Side-chain swaps in a minibinder against a bacterial nucleotidyltransferase domain

The chemical problem at this site is that greasy and charged side chains sit close together. The target, a bacterial nucleotidyltransferase domain-containing protein, presents a helix with exposed methionine, leucine and tyrosine, with lysines toward one end and acids toward the other. A binder has to cover the nonpolar surface while leaving the neighbouring charges either solvated or paired.

Target sequence: MKYGLKDSVIESIVNVFSKHPKIERVLIYGSRAKGNYKNGSDIDLTLIGQNINMKDLNKLYLDLDELYLPYSFDISIYEKIKNIDLVDHINRIGIIIYAKSN

The starting design is a helical minibinder of 93 residues: SEEFPKLQEEFMFVIVRMLIELRKAGKITPDEVKKLHEVKEKVKKAKSIGEVRQVFREFIADPELFRLLIEALKEMSEEERKIALDVIERLLQ

Computed backbone of the complex, before any changes:
Amino acid sequence: MKYGLKDSVIESIVNVFSKHPKIERVLIYGSRAKGNYKNGSDIDLTLIGQNINMKDLNKLYLDLDELYLPYSFDISIYEKIKNIDLVDHINRIGIIIYAKSN
Amino acid sequence: SEEFPKLQEEFMFVIVRMLIELRKAGKITPDEVKKLHEVKEKVKKAKSIGEVRQVFREFIADPELFRLLIEALKEMSEEERKIALDVIERLLQ
């Protein structure tokens, strides 16, 4: 179990990421990365990749919803984040949970 | 046609975005989540653009679902709202 998530949950999420060719890396941040999460805590993710737009993000949310997991996702596109404090937080505590194979 | 599967998928995007925004705002109950998922399943099972549009007409005719749509649109970012409204406009054709 990592970040308060069963390994099977992590594997399912990573499998979804692997089907999105524009996604190069996904980082988890927030309370689950810090270790101070609660059972109802969101899964805070940020996407790193090439030319990821809002339609790509919506498709990802649809694919994750099909997993019927008891978790809420909060997903951002790293290069489009305007809040510098959030970027600094991700840079300090973000953990890579998916990286596209070479 | 390609228009049908595209509009079908886009309607399901709107429903999922509604779930995201309403959960984040604390403005949706478990029964309402179930109701939105039931609509999404109807959209998924639609076999034509006419059936997709009929599901949407029934969706906006339901006062509870319409209220959830309006609340979700208020919670969305400007970018997500523009995408959702474009889809809604095409669903109303």

Nothing here is measured experimentally: all structures and binding effects are computational predictions. Each candidate is made from the current lead, meaning the best design so far, and every swap is in the binder.

1. The model says E9N, E41Y and I83E together greatly weaken the interface. In the starting design, binder E9 on helix 1 forms a salt bridge with target K59, binder E41 on helix 2 hydrogen-bonds to target Y68, and binder I83 on helix 5 rests against target M54. The variant has no reliable docking geometry. Losing an ion pair and putting a carboxylate beside methionine are both plausible costs, but their effects cannot be separated.

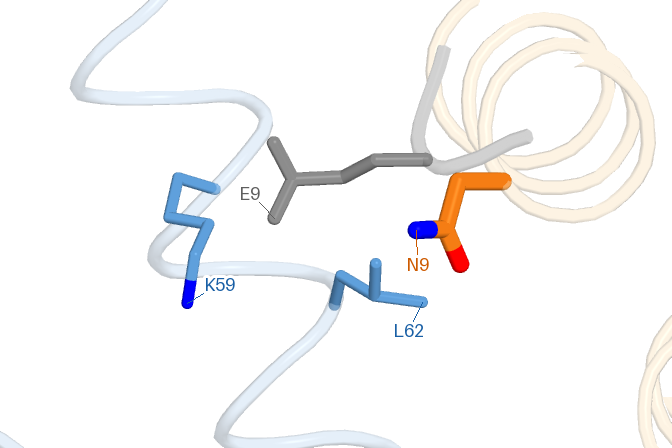
E9N beside target K59 and L62, with the old side chain in gray, the new one in orange and target residues in blue. The close-ups each come from a single predicted structure, whose polar contacts are dashed; the description keeps to bonds found in a majority of the models.

2. Relative to the current lead, I20V, H37F and E80V are predicted to weaken the association sharply. Binder I20 normally touches target Y61, binder H37 hydrogen-bonds to target D65, and binder E80 lies against target M54. Phenylalanine cannot supply histidine's hydrogen bond, which may matter, although the model cannot place this candidate well enough to show what gives way.

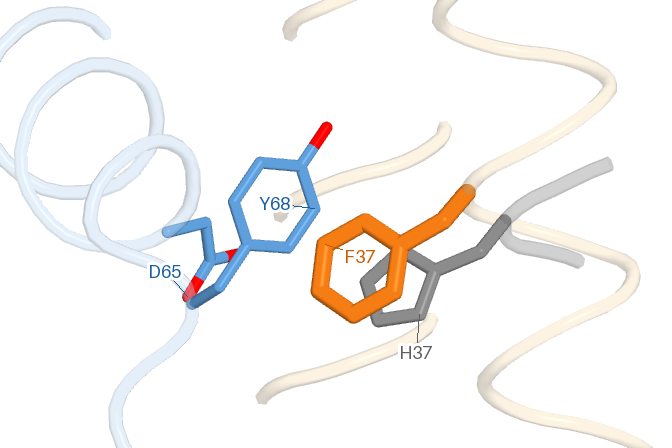
H37F with target D65 and Y68.

3. The binder with V16T is a far weaker predicted hit than the current lead. Binder V16 sits on helix 1 at the centre of the interface, nestled against target Y61, L62 and D65. Threonine is nearly the same size but trades a methyl for a hydroxyl, and no convincing complex results. The likely reason is that burying a hydroxyl among nonpolar groups strips away its water without adequate compensation.

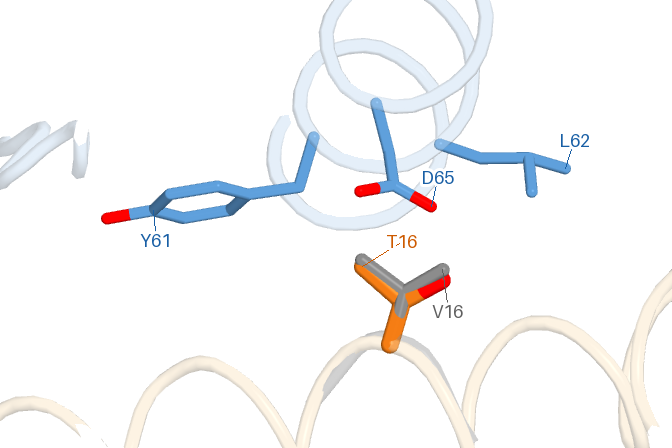
V16T among target Y61, L62 and D65.

4. Given K40N, computed binding drops steeply. Binder K40 reaches from helix 2 across target L62 to pair with target D65 and E66. Asparagine has neither the reach nor the charge, which probably explains why the variant finds no dependable bound position.

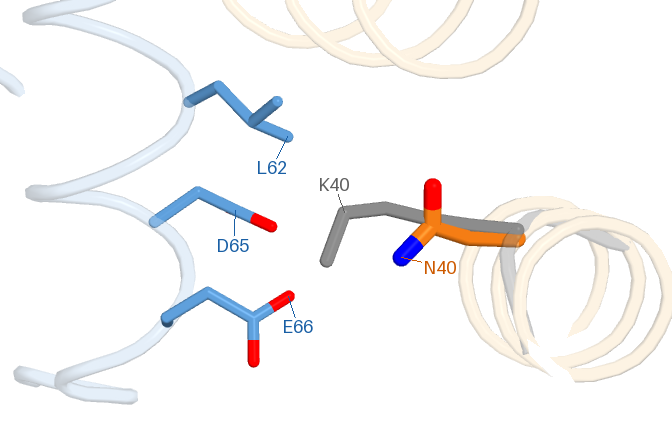
K40N overlaid on the earlier design's pose, with target L62, D65 and E66.

5. According to the model, F13Y, K40E and E80D severely weaken the interface. The lead sets binder F13 against target N58 and binder E80 against target M54, while the variant's contacts are too uncertain to read. K40E is the natural suspect, since it points an acid at target D65 and E66, but the other swaps may contribute.

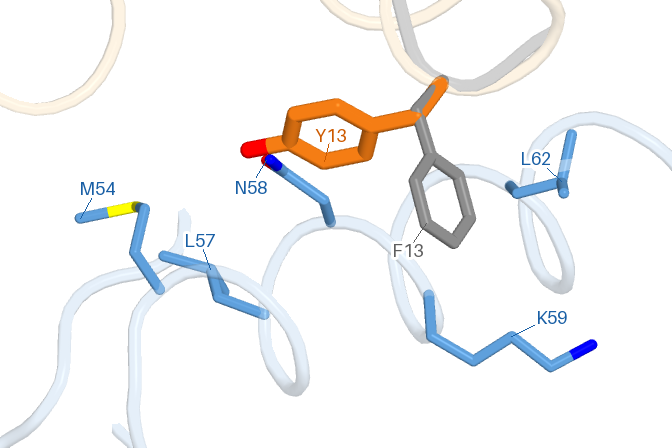
F13Y superimposed on the earlier pose, near target M54, L57, N58, K59 and L62.

6. Compared with the current lead, F13E greatly strengthens the predicted association. On helix 1, the phenylalanine contacts target N58, whereas glutamate lies along target N58, K59 and L62. Nearby, binder E10 gains a salt bridge to target K55. A flexible chain with a polar tip seems to suit this partly polar patch better than a rigid ring, although E13 has no salt bridge of its own. This candidate becomes the current lead.

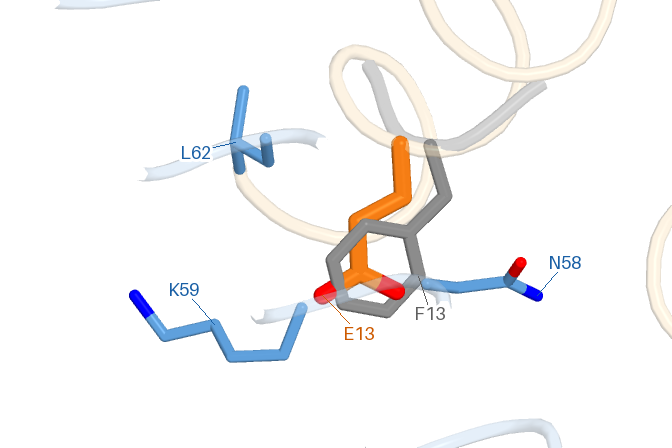
F13E alongside target N58, K59 and L62.

7. With E9G, I20V and R23Q, the binder is predicted to be a comparable hit to the current lead. Glycine gives up the salt bridge to target K59 and only grazes target L62, and binder E10 loses its pairing with target K55. Binder V20 still meets target Y61, while Q23, like the arginine it replaces, just brushes target S72. The lost ion pairs appear dispensable, unless another swap offsets them. None of these swaps is kept.

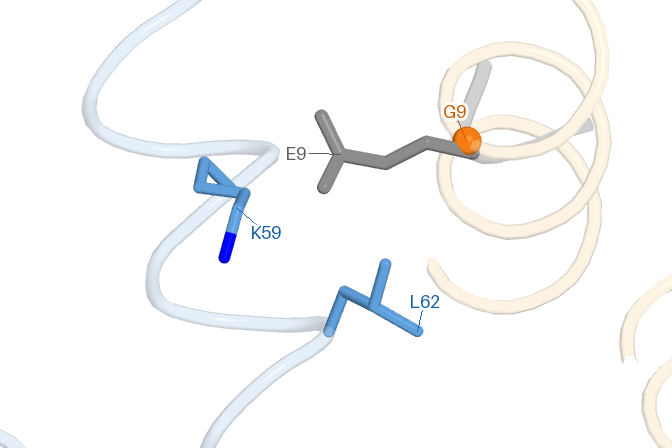
E9G near target K59 and L62.

8. Given E13L, H37Y and E41A, modelled binding falls a long way. Leucine keeps contact with target N58 and L62 but lets go of K59, and the bridge from binder E10 to target K55 disappears. Binder Y37 preserves the hydrogen bond to target D65, while A41 loses the one to target Y68. Alanine also removes a like-charge approach to target E66, but any relief is apparently outweighed. The lost polar groups at binder positions 13 and 41 are both possible causes.

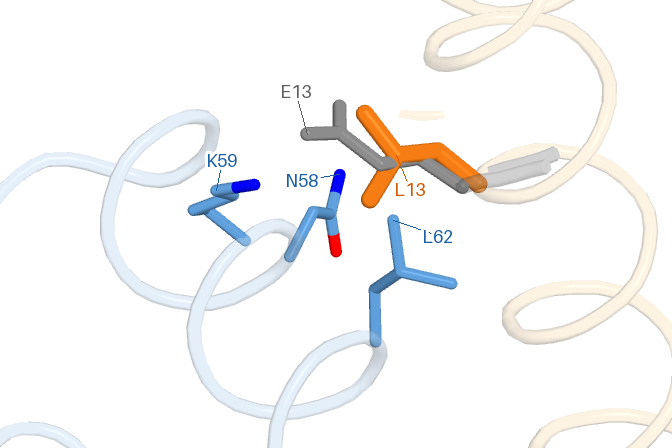
E13L with target N58, K59 and L62.

9. The model says R17E weakens the interface drastically. Binder R17, on helix 1, donates a hydrogen bond to target N58. Glutamate is shorter, cannot act as that donor, and adds negative charge one turn from binder E13. Any of these could explain why the variant cannot be placed with confidence.

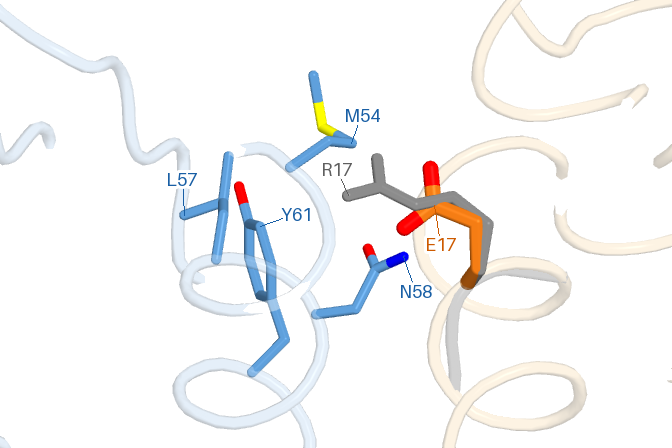
R17E laid onto the earlier pose, with target M54, L57, N58 and Y61.

10. Relative to the current lead, E13K and R17I leave the computed association much weaker. No trustworthy complex emerges, so the explanation rests on the old contacts. Isoleucine cannot reproduce arginine's hydrogen bond to target N58, and lysine brings a positive charge to a position that touches target K59.

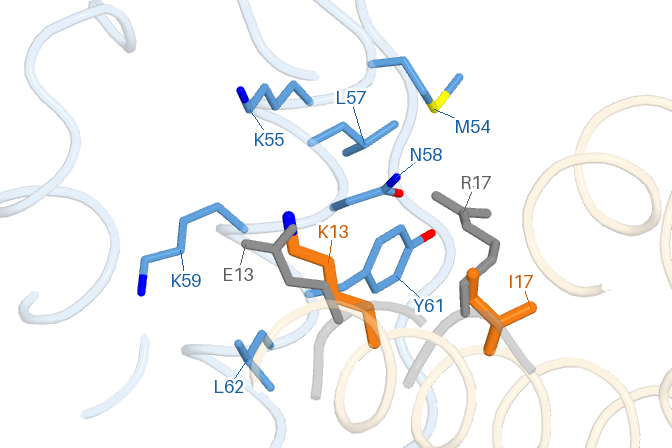
E13K and R17I facing target residues that include N58, K59, Y61 and L62.

11. The binder carrying E9D and E10R is a weaker hit than the current lead in the prediction. Aspartate, a methylene shorter than glutamate, loses the salt bridge to target K59 and merely skims target L62. Arginine loses the bridge to target K55 and finds no lasting partner. Candidate 7 tolerates losing the same bridges, so the cost here may come from adding positive charge near the target's lysines.

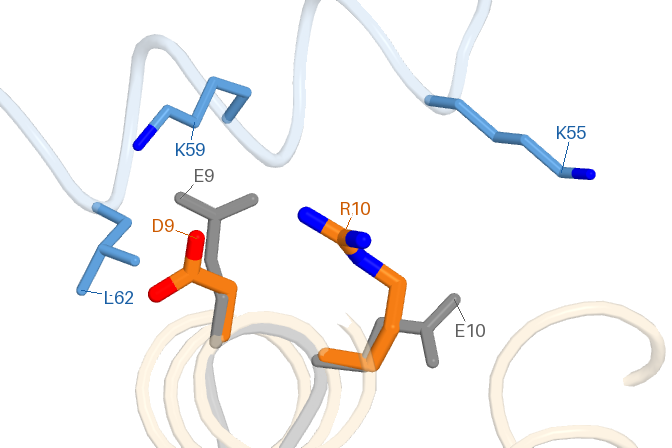
E9D and E10R with target K55, K59 and L62.

12. With E10Q alone, predicted binding stays level. The salt bridge to target K55 goes, and glutamine makes no persistent contact in its place. Ion pairs at the rim of an interface often contribute little because water competes for both charges, and that may be the case here. The lead keeps E10.

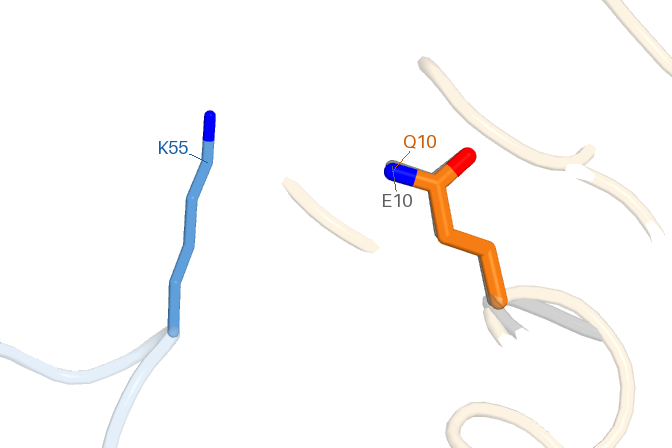
E10Q next to target K55.

13. In the model, I20N, K44G and I83K greatly weaken the interface. These swaps put polar groups where the binder's isoleucines cover target Y61 and M54, and remove the salt bridge from binder K44 to target E66. Glycine may also loosen helix 2. The bound arrangement is unresolved, and no single swap can be blamed.

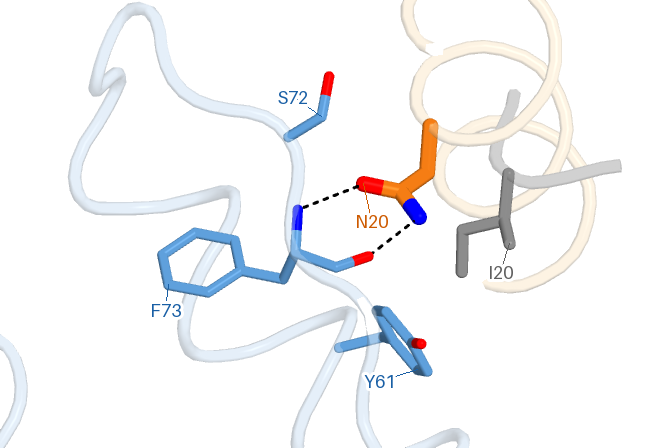
I20N near target Y61, S72 and F73.

14. Against the current lead, R17Q, K40H and E80Y are expected to weaken the association heavily. In the lead, binder R17 and E80 hydrogen-bond to target N58, E80 also touches target M54, and binder K40 pairs with target D65 and E66. The variant does not dock convincingly. Histidine is short and mostly neutral, so it is probably a poor substitute for lysine, and the changes around target N58 could add to the loss.

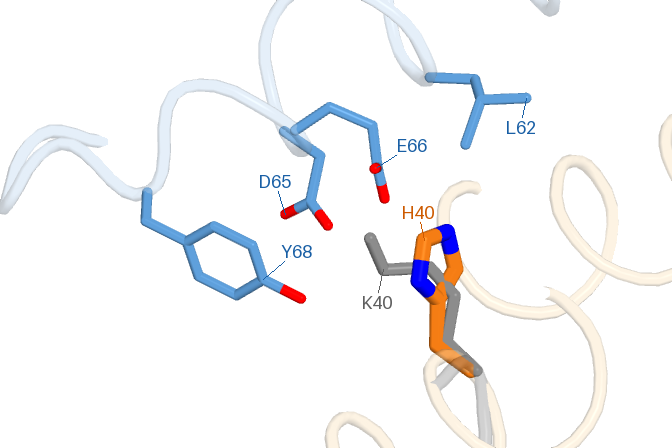
K40H overlaid on the earlier pose, with target L62, D65, E66 and Y68.

15. The binder with I83L is computed to be about as good a hit as the current lead. Leucine leans on target M54 just as isoleucine does, suggesting that this spot accepts either branching pattern in a nonpolar side chain of this size. The lead retains I83.

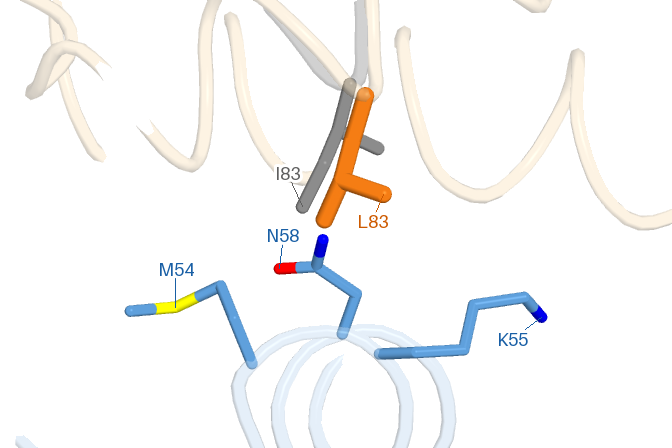
I83L beside target M54, K55 and N58.

16. Given K40R, predicted binding drops sharply. Arginine keeps the positive charge that lysine offers to target D65 and E66, yet the model finds no secure placement for the binder. The contacts do not explain this. Perhaps the broad, flat guanidinium group cannot fit where lysine's compact ammonium does.

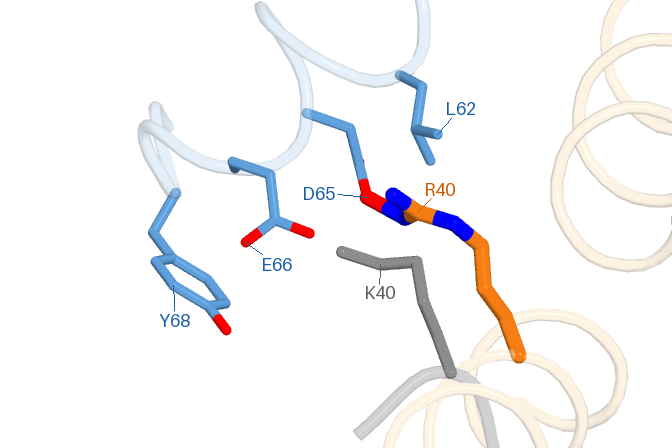
K40R among target L62, D65, E66 and Y68.

17. The model says I20L, K44L and I83V weaken the interface by a wide margin. The side chains facing target Y61 and M54 stay nonpolar but change shape, while leucine at binder position 44 cannot pair with target E66. The new contacts are uncertain. Candidate 13 also loses K44, which hints that this lysine matters, though it is never changed alone.

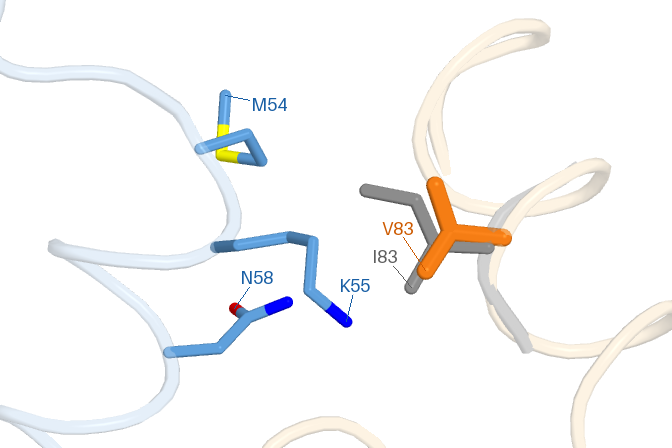
I83V superimposed on the earlier pose, near target M54, K55 and N58.

18. Relative to the current lead, E13Q and I20V strengthen the modelled association. Glutamine covers target N58, K59 and L62 as glutamate does, valine stays against target Y61, and binder E10 loses its bridge to target K55. These contacts offer no clear reason for the gain, but they suggest that binder position 13 can work without a negative charge. Both swaps carry forward into the new lead.

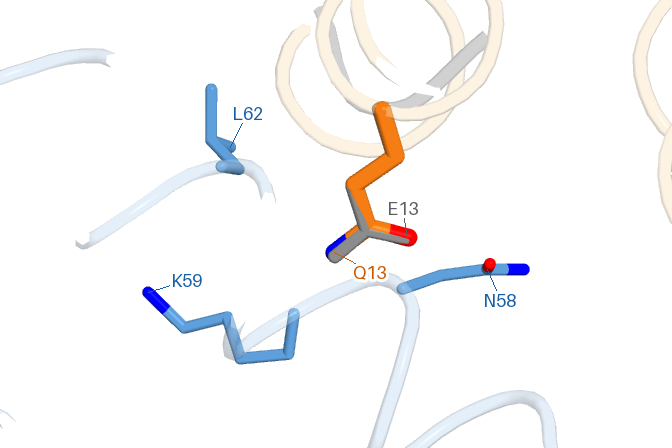
E13Q alongside target N58, K59 and L62.

19. With Q13E, L19K and E80L, the binder is a stronger predicted hit than the current lead. Binder position 13 keeps the same neighbours. On helix 1, L19 hardly reaches target D65, whereas K19 forms a salt bridge with it. Binder L80 remains against target M54, now offering a fully nonpolar side chain. Meanwhile, binder H37 trades its hydrogen bond to target D65 for contact with target Y68. The new ion pair and the better match to methionine are both reasonable explanations, though neither is isolated. All three swaps are kept.

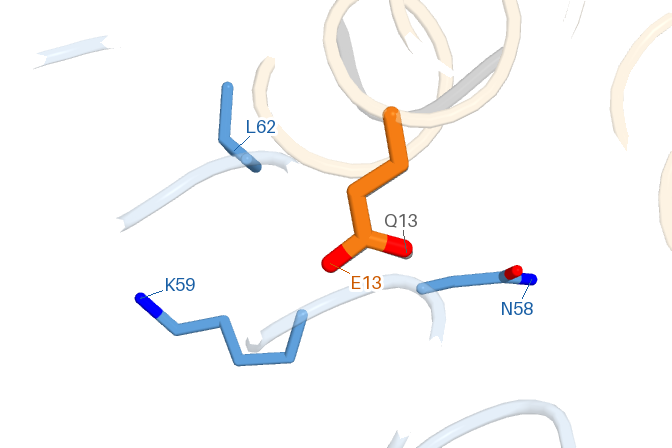
Q13E with target N58, K59 and L62.

Candidate 19 is the best design overall, with a confidently modelled interface and far better predicted binding than the start. Its net changes are F13E, L19K, I20V and E80L.

Final sequence: SEEFPKLQEEFMEVIVRMKVELRKAGKITPDEVKKLHEVKEKVKKAKSIGEVRQVFREFIADPELFRLLIEALKEMSEELRKIALDVIERLLQ

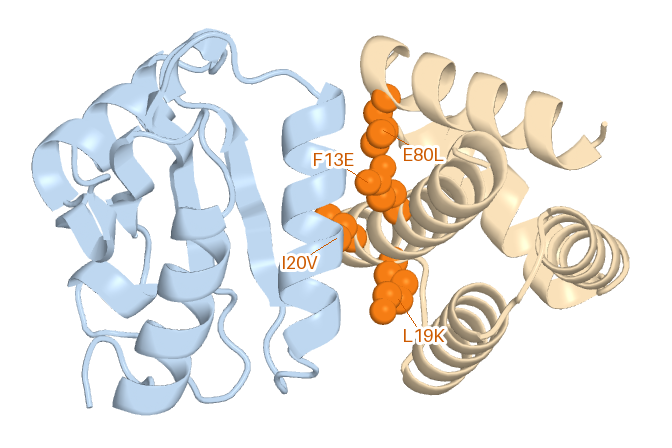
The whole final complex, with the target in pale blue, the binder in pale orange and side chains that differ from the start as orange spheres.

For this target, the predictions favor a nonpolar strip on binder helix 1, where M12, V16 and V20 cover target Y61 and L62. Beside it, they favor glutamate or glutamine at binder position 13 and arginine at 17 to hydrogen-bond with target N58. On helix 5, leucine at 80 and isoleucine or leucine at 83 suit target M54, although the support for L80 comes from a combined swap.

Opposite target D65 and E66, the predictions favor lysines, most clearly at binder position 40 and more tentatively at 19 and 44. The final model also pairs binder R23 and K24 with target D42 and D74, respectively, and sets binder H37 and E41 against target Y68. The bridges from binder E9 and E10 look more negotiable.

The clearest things to avoid in the binder, by these predictions, are a hydroxyl at 16, an acid at 17, phenylalanine at 13 and replacing K40, even with arginine. Positive charge near target K55 and K59, and either charge at binder position 83, also look unfavorable, though they appear only in candidates with several swaps.